# Tuning a minibinder against a SpoIIAA-like protein

The target is a SpoIIAA-like protein from Gammaproteobacteria, possibly one domain of a larger chain. Its site combines an exposed strand, whose backbone can pair with another strand, and a neighbouring helical surface bearing both hydrophobic and acidic side chains.

Target sequence: MLFPNLGQFSLTVSNNILEVYVTGAWDLAMANLLVDEMLPISEEFNNVHWAAIIDCRRWVLSTPESQVKVREGIARNIEKGLRRAAYVVDTNHIKHVQLERTNPQLTDSSPTLQAYERQYFSSYLEALKWLQSEGYTP

Starting minibinder, 67 residues: MRVDRLTAQEATLRRKDGAEERNVLALFRFDRRTGEVRFLYASSDVTVDDGDEVVLRDGRVVRVRLQ

Computed backbone of the complex, before any changes:
């Protein structure tokens, strides 16, 4: 069993980019708090398209129920205008699998979900450059 | 649009009577202009009273101001 790390998140909005920093190991309580706090932020964008840059390099893992909860929250954010998510990760394949489970699955679903795109980067700078190339600026 | 930094972390609640409760998941706002940190609320299973103190992981102490 790995030694548990205390979880944390930080949220900052600059212009049309939400910056998210996540650390440690997450359970459902942390996921609930994140989703609850994202609600007013998503409403403040007022259906104007926005992007997120998510730094997960200090994140360790999350429980399956946390993954489900955050996935539901991301789906709602997409309905409220989230269009691009740039994940900053180390090269840990397990982390990539968890992040994919934490995101809505692309199916024969709504056009809004089809307009959403996520990508993975090993550096914050490359993630930010991608968002800027897509029209989003801090 | 601009939102000051919102941070969630487990903190230590110091009650006015001297009691402490550790590992309290709480939300804080960091004011970008002043550097002020304000306690917003704790997770639903913990009661926090006006005048209690919350100690962040970095050692900073924030007094609870309800309303």
């Amino acid at each position: 069993m790995l030694f548990p790390n205390l979880g944390q998140f930080s949220l900052t909005v600059s212009n049309n980019i939400l910056e998210v920093y996540v650390t440690g190991a997450w359970d459902l309580a942390m996921a609930n708090l994140l989703v609850d706090e994202m609600l007013p932020i998503s409403e403040e964008f007022n259906n104007v398209h926005w992007a997120a840059i998510i730094d997960c390099r200090r994140w360790v893992l999350s429980t399956p129920e946390s993954q489900v909860k955050v996935r539901e929250g991301i789906a709602r954010n997409i309905e409220k205008g989230l269009r691009r998510a740039a994940y900053v990760v180390d090269t840990n394949h397990i982390k990539h699998v968890q992040l994919e489970r934490t995101n809505p699955q692309l199916t024969d679903s709504s056009p809004t979900l089809q307009a959403y795109e996520r990508q993975y980067f090993s550096s914050y700078l490359e993630a930010l450059k991608w968002l800027q190339s897509e029209g989003y600026t801090p | 649009m601009r939102v000051d930094r919102l941070t969630a972390q487990e903190a230590t609640l110091r009650r006015k009577d001297g009691a402490e409760e550790r590992n309290v998941l709480a939300l804080f706002r960091f004011d970008r202009r002043t550097g002020e940190v304000r306690f917003l609320y704790a997770s639903s299973d913990v009661t926090v009273d006006d005048g209690d103190e919350v100690v962040l992981r970095d050692g900073r102490v924030v007094r609870v101001r309800l309303q």

All the structures and binding effects described here come from computation, not from measurement.

In the starting model, binder Met1, Val3, Leu6 and Ala8 form backbone hydrogen bonds with target Asn15, Val13, Leu11 and Phe9, respectively. Binder Met1 also nestles among target Val13, Ile41, Glu44 and Phe45, while binder Leu25, Leu27 and Tyr41 lie against the helical surface. Each mutant is made from the running best, initially this design, and compared with it. Swaps always refer to binder residues.

## The paired strand and its neighbouring helix

Asp4Glu/Arg5Tyr is predicted to impair binding. In the starting design, binder Asp4 grazes target Leu11, and Arg5, on the binder's first strand, rests against target Ser10. The mutant cannot be placed reliably on the target. A rigid ring may suit this polar spot less well than flexible arginine, but either swap could be responsible, and both are dropped.

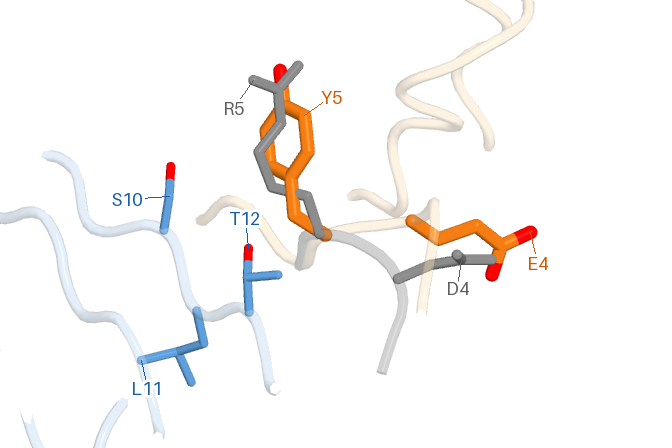
Arg5Tyr and Asp4Glu beside target Ser10, Leu11 and Thr12, with old side chains gray, new ones orange and target residues blue. Each close-up shows one of several predicted models, with close polar atoms joined by dashes; the text follows the consensus of the predictions, so the two can differ.

Arg2Asn/Ala19Ser scores above the starting design and becomes the running best. In the binder's N-terminal loop, Arg2 only brushes target Val13, whereas Asn2 lightly meets Ser14 and Asn15 as well. Position 19, on the second strand, has no lasting contact before or after. A small amide may fit better here, though such faint contacts explain little.

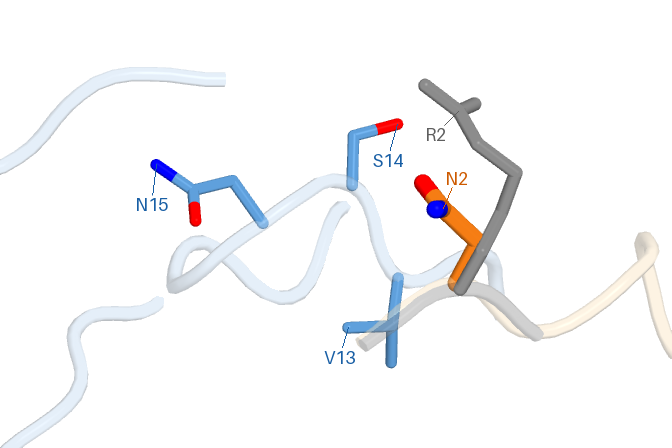
Arg2Asn beside target Val13, Ser14 and Asn15.

Asp4His/Arg32Leu/Tyr41Asn falls far below the running best and is discarded. Binder loop residues Asp4 and Arg32 hardly reach the target, but Tyr41, on the fourth strand, covers target Leu33 and Glu37 and hydrogen-bonds to the latter. Asparagine may be too short to do the same, although there is no dependable model of the mutant complex to confirm it.

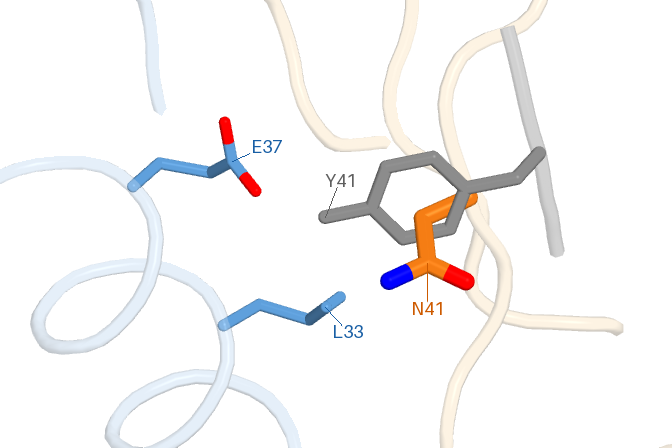
Tyr41Asn with target Leu33 and Glu37.

## The pocket around the binder's N-terminus

Met1Gln/Asn2Asp/Glu10Phe is predicted to impair binding severely, with no clear binding arrangement. Binder Asn2 and first-strand Glu10 are peripheral, the latter skimming target Leu6 and Gly7, so suspicion falls on Met1. Glutamine has a similar length but would bring a polar amide against target Val13, Ile41 and Phe45.

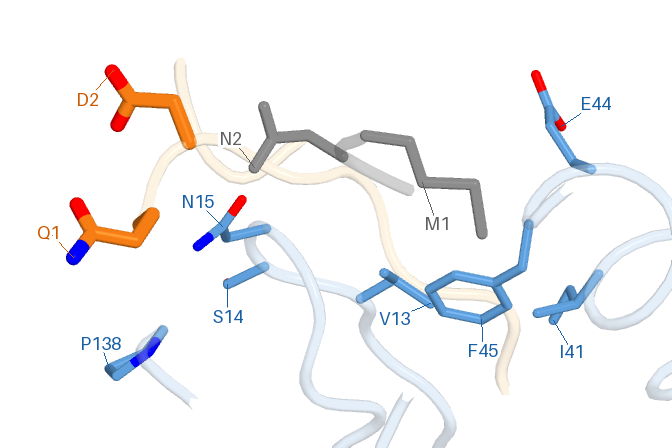
Met1Gln and Asn2Asp, overlaid on the earlier pose, near target Val13, Asn15, Ile41 and Phe45.

Met1Leu/Glu10Val scores far below the running best, and its placement is uncertain. Leucine keeps position 1 hydrophobic, so shape may matter too: its branched end cannot adapt to a pocket as methionine's slender chain can. The swap at position 10 may also contribute.

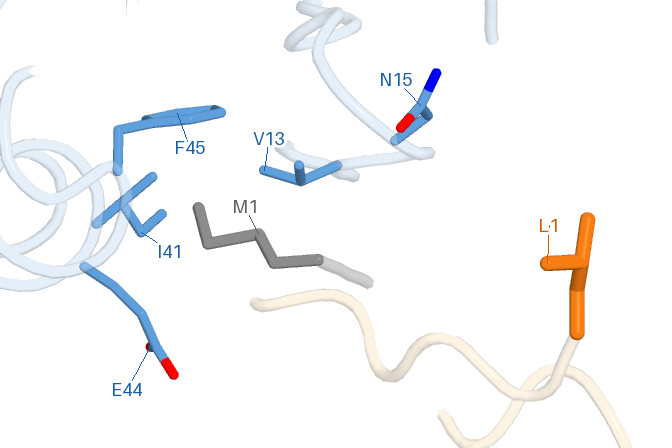
Met1Leu, overlaid on the earlier pose, among target Val13, Ile41, Glu44 and Phe45.

For Met1Lys/Glu10Met, predicted binding drops sharply and no trustworthy complex emerges. Lysine is unbranched and could in principle pair with target Glu44, but putting its charge near the hydrophobic residues that surround binder Met1 is probably costly.

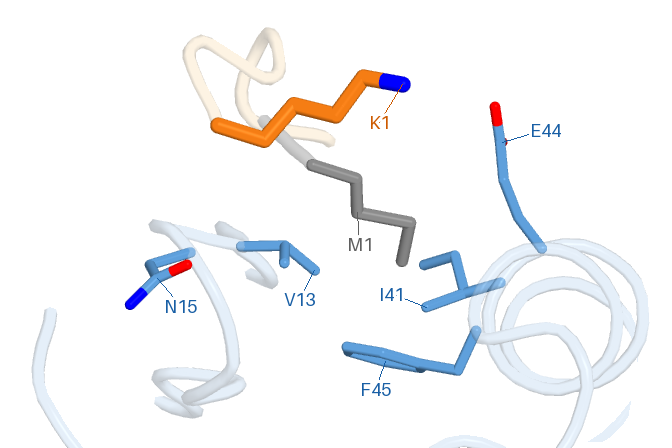
Met1Lys, overlaid on the earlier pose, near target Val13, Ile41, Glu44 and Phe45.

Met1Asn/Arg57Phe lands far below the running best, which remains the Arg2Asn/Ala19Ser design. Asparagine is short and polar for the pocket. Phenylalanine, meanwhile, cannot supply the hydrogen bonds that binder loop residue Arg57 makes to the backbone of target Leu6 and Gly7. Either change could explain why the mutant finds no settled position.

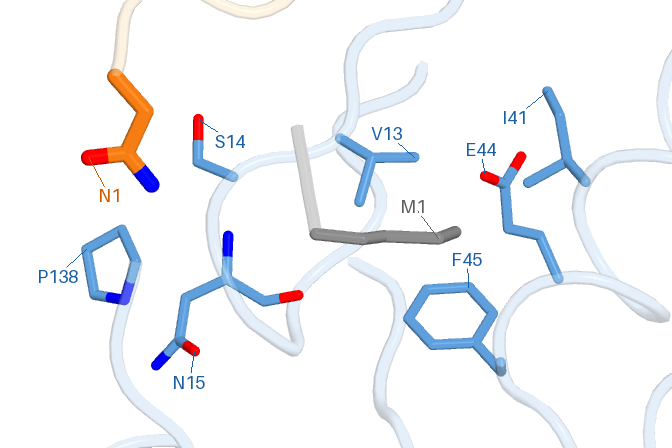
Met1Asn, overlaid on the earlier pose, near target Val13, Asn15, Ile41 and Phe45.

## Where the target's strand meets its helix

Val3Arg/Leu6Ile/Arg57Asp is predicted to improve binding, and all three swaps are carried forward. Binder Arg3 keeps valine's backbone bond and packing with target Val13, then reaches further to lie against Ile41 and form a salt bridge with Glu44. Arginine suits such a boundary, having a hydrocarbon stem for the hydrophobic surface and a charged tip for the acid.

Binder Ile6 preserves the backbone bond to target Leu11, while Asp57 hydrogen-bonds to target Gln8 in place of the former backbone partners. Elsewhere, binder Asn2 gains a bond to the backbone of target Asn15, and packing shifts, with binder Leu27 trading target Phe9 for Leu33. Arg3 is a plausible source of the gain, but this mutant does not isolate it.

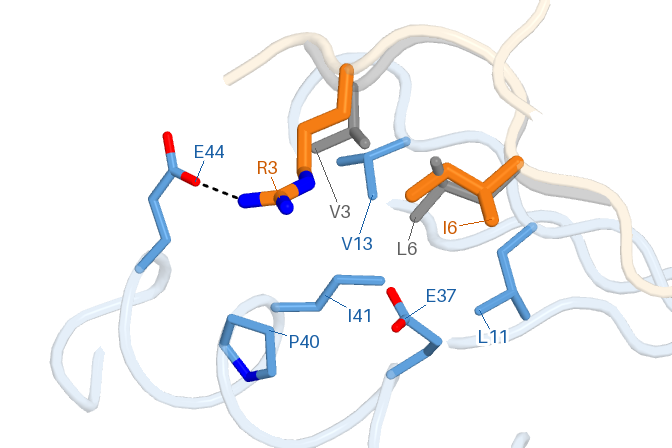
Val3Arg and Leu6Ile with target Leu11, Val13, Glu37, Ile41 and Glu44.

Met1Val/Asn2Arg/Gln9Tyr scores far below the new running best and has no reliable fit. Valine is probably too short to replace Met1 in the pocket. The other swaps put at risk binder Asn2's bond to target Asn15 and binder Gln9's contact with target Gln8.

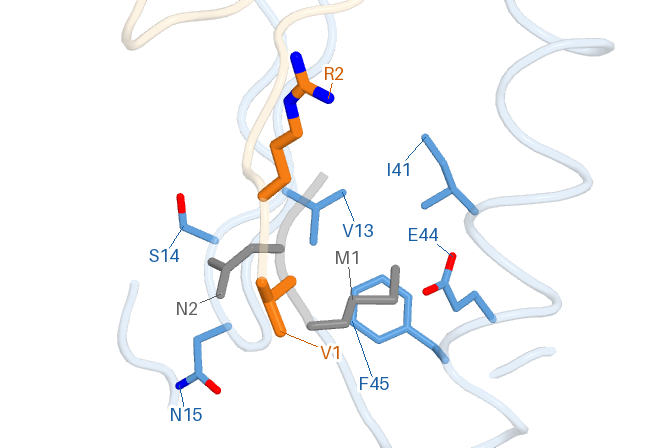
Met1Val and Asn2Arg, overlaid on the earlier pose, near target Val13, Ser14, Asn15 and Phe45.

A large loss of binding is predicted for Arg5Asn/Ile6His. In the running best, binder Arg5 leans on target Ser10 and Ile6 pairs with target Leu11; the mutant's contacts cannot be read with confidence. Backbone pairing depends indirectly on side chains, and both replacements favor strands less than the residues they displace, which may loosen this segment.

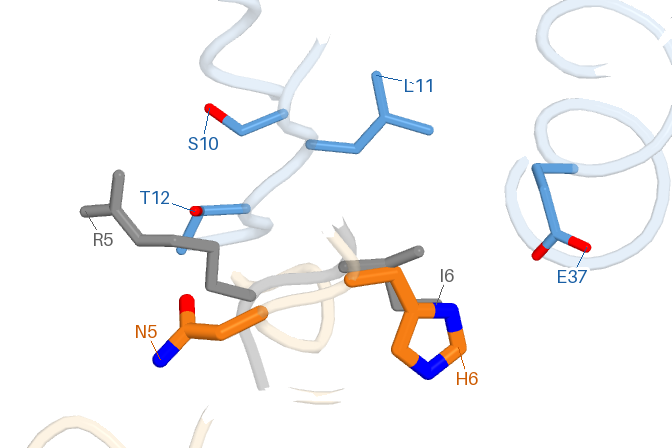
Ile6His and Arg5Asn, overlaid on the earlier pose, beside target Ser10, Leu11, Thr12 and Glu37.

Arg3Lys/Thr7Val/Leu25Tyr comes out far below the running best. Binder Lys3 retains the backbone bond and the salt bridge to target Glu44 but loses the packing against target Val13 and Ile41, and binder Met1 also parts from Ile41. Position 7 stays marginal. On the third strand, Tyr25 keeps leucine's contacts with target Ala29, Met30 and Leu33 and adds a hydrogen bond to Asp27. An added bond is thus no guarantee of progress, and the lost packing may outweigh it.

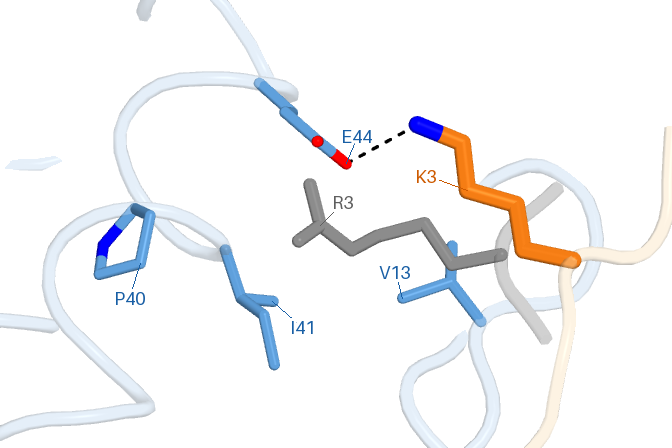
Arg3Lys with target Val13, Pro40, Ile41 and Glu44.

Asn2Arg/Arg3Val/Arg5Thr is predicted to impair binding greatly. Binder Thr5 gains a hydrogen bond to target Thr12, but Arg2 loses touch with the target, and Val3 merely skims it, without the salt bridge or backbone bond. Binder Met1 also gives up its bond to target Asn15 and its contact with Ile41. The whole N-terminal loop appears to loosen.

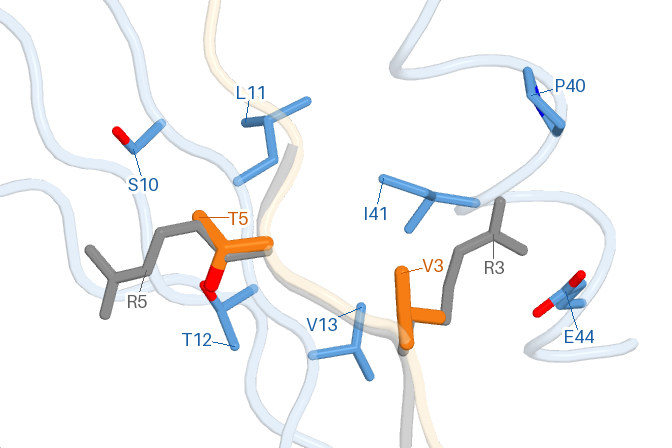
Arg3Val and Arg5Thr with target Ser10, Thr12, Val13, Ile41 and Glu44.

Ile6Trp/Glu10Val scores far below the running best, with no convincing complex. Tryptophan may be too bulky where binder Ile6 pairs with target Leu11, close to the helix. Binder Glu10 now rests against target Leu6 in the running best, so replacing it could also matter.

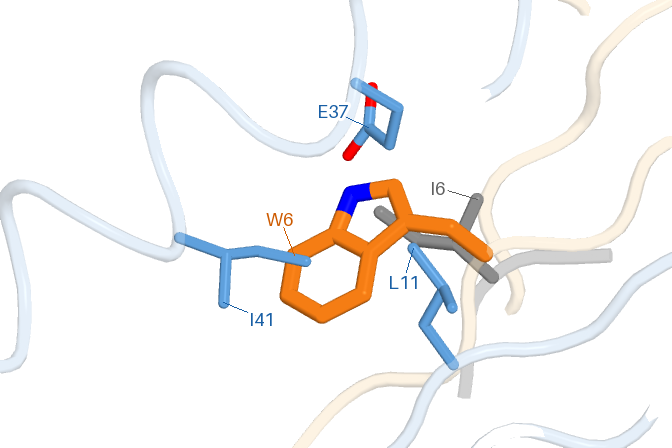
Ile6Trp with target Leu11, Glu37 and Ile41.

With Met1Val/Ile6Val, modelled binding is much weaker and the binder's position is unresolved. Valine at position 6 is a conservative change that should still permit pairing with target Leu11, making an underfilled pocket at position 1 the likelier cause. The running best is unchanged.

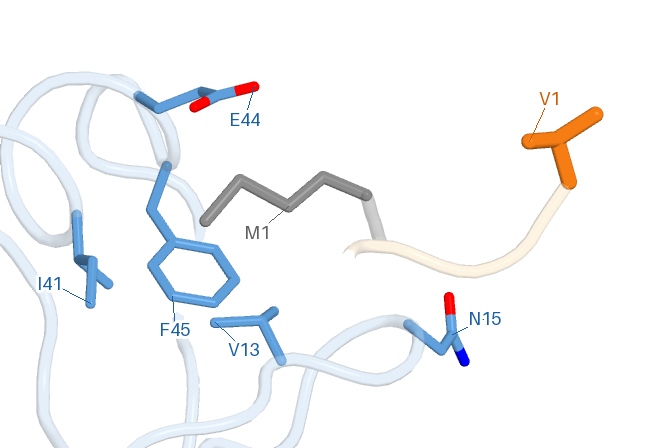
Met1Val, overlaid on the earlier pose, among target Val13, Ile41, Glu44 and Phe45.

## Along the helical face

Met1Gly/Thr7Leu/Tyr41Phe is predicted to impair binding heavily and yields no dependable arrangement. Glycine removes the pocket-filling side chain, and phenylalanine lacks the hydroxyl with which binder Tyr41 can bond to target Glu37. Binder Thr7 has little contact to lose. The separate costs cannot be untangled.

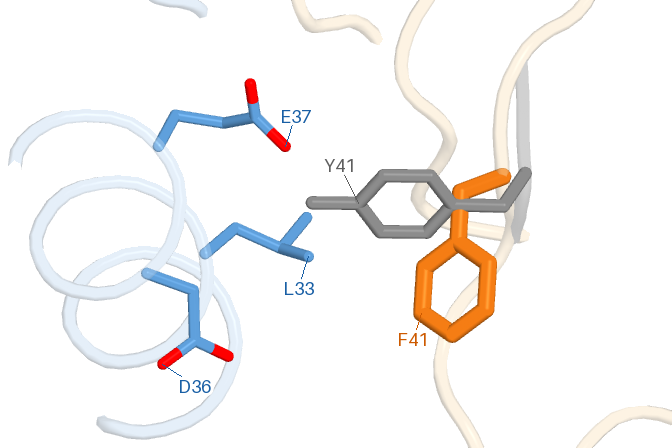
Tyr41Phe, overlaid on the earlier pose, beside target Leu33, Asp36 and Glu37.

Thr7Val/Tyr41Arg scores above the running best and replaces it. Binder Arg41 exchanges tyrosine's packing and hydrogen bond for a salt bridge with target Glu37, while Val7, like threonine, only grazes target Phe9 and Ser10. Binder Leu27 regains target Phe9, and binder Arg5 stops packing against Ser10. Charge pairing on this acidic helix is the likeliest explanation, though valine's preference for strands may help.

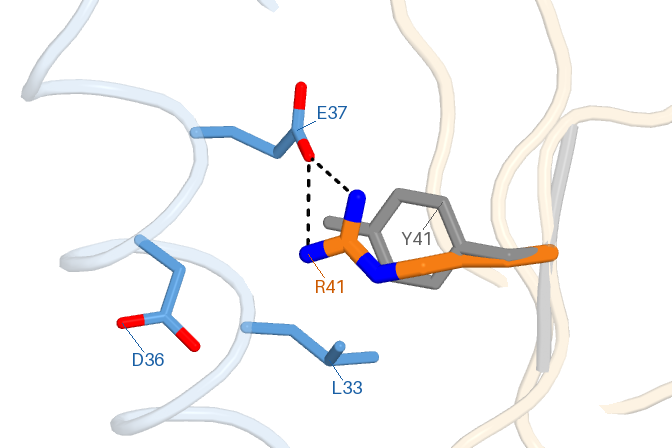
Tyr41Arg beside target Leu33, Asp36 and Glu37.

Gln9Phe/Leu27Gly is predicted to impair binding and is not kept. Leu27, on the binder's third strand, spans target Phe9, Leu33 and Glu37, whereas glycine scarcely reaches the latter two. The new ring at binder position 9 still meets target Gln8, but binder Asp57 loses its bond to that residue. Fresh packing by binder Ile6 and Arg41 apparently fails to compensate.

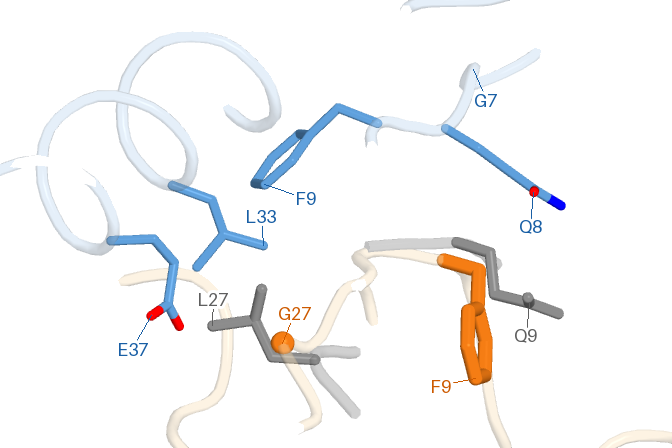
Leu27Gly and Gln9Phe with target Gln8, Phe9, Leu33 and Glu37.

Arg3Val/Ile6Thr scores below the running best and is set aside. Binder Thr6 keeps isoleucine's contacts with target Leu11 and Glu37. Binder Val3 holds on to target Val13 but loses Ile41 and the Glu44 salt bridge. A new bridge from binder Arg29 to target Glu37 does not rescue the mutant, which supports a role for Arg3, although threonine's polarity may also carry a cost.

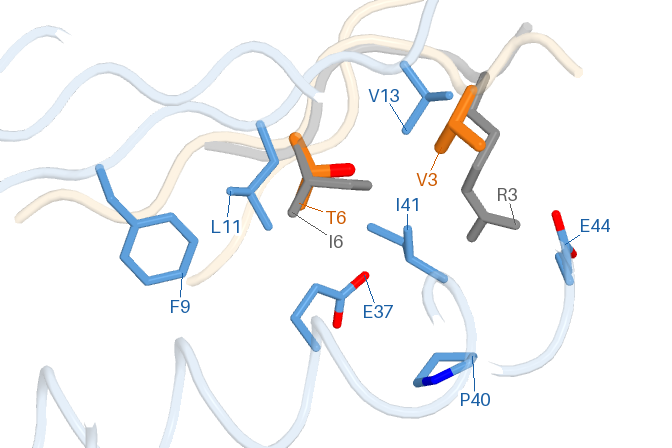
Arg3Val and Ile6Thr with target Leu11, Val13, Glu37, Ile41 and Glu44.

## The whole interface

The best design overall is the Thr7Val/Tyr41Arg mutant, which is predicted to bind far better than the start. In full, it carries Arg2Asn/Val3Arg/Leu6Ile/Thr7Val/Ala19Ser/Tyr41Arg/Arg57Asp, and its interface is modelled with confidence.

Final sequence: MNRDRIVAQEATLRRKDGSEERNVLALFRFDRRTGEVRFLRASSDVTVDDGDEVVLDDGRVVRVRLQ

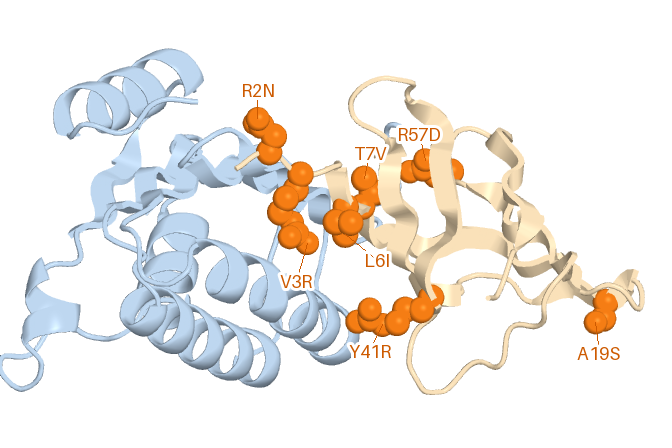
The final complex, with the target pale blue, the binder pale orange and side chains that differ from the start as orange spheres.

The predictions favor a binder that pairs its backbone with the target's exposed strand through positions 1, 3, 6 and 8, with a moderately sized aliphatic residue such as isoleucine at 6. They favor methionine at position 1: every mutant replacing it scores far lower, although each carries other swaps too. Binder Leu25 and Leu27 supply hydrophobic cover around target Leu33.

Around this core, the favored design has arginines at binder positions 3 and 41, paired with target Glu44 and Glu37, and small polar residues at 2 and 57, bonded to target Asn15 and Gln8. As far as combined swaps can show, the predictions argue against polar, branched or tiny residues at position 1, aromatic rings at 6, glycine at 27, and any swap at 3 that sacrifices packing, even if it keeps the charge.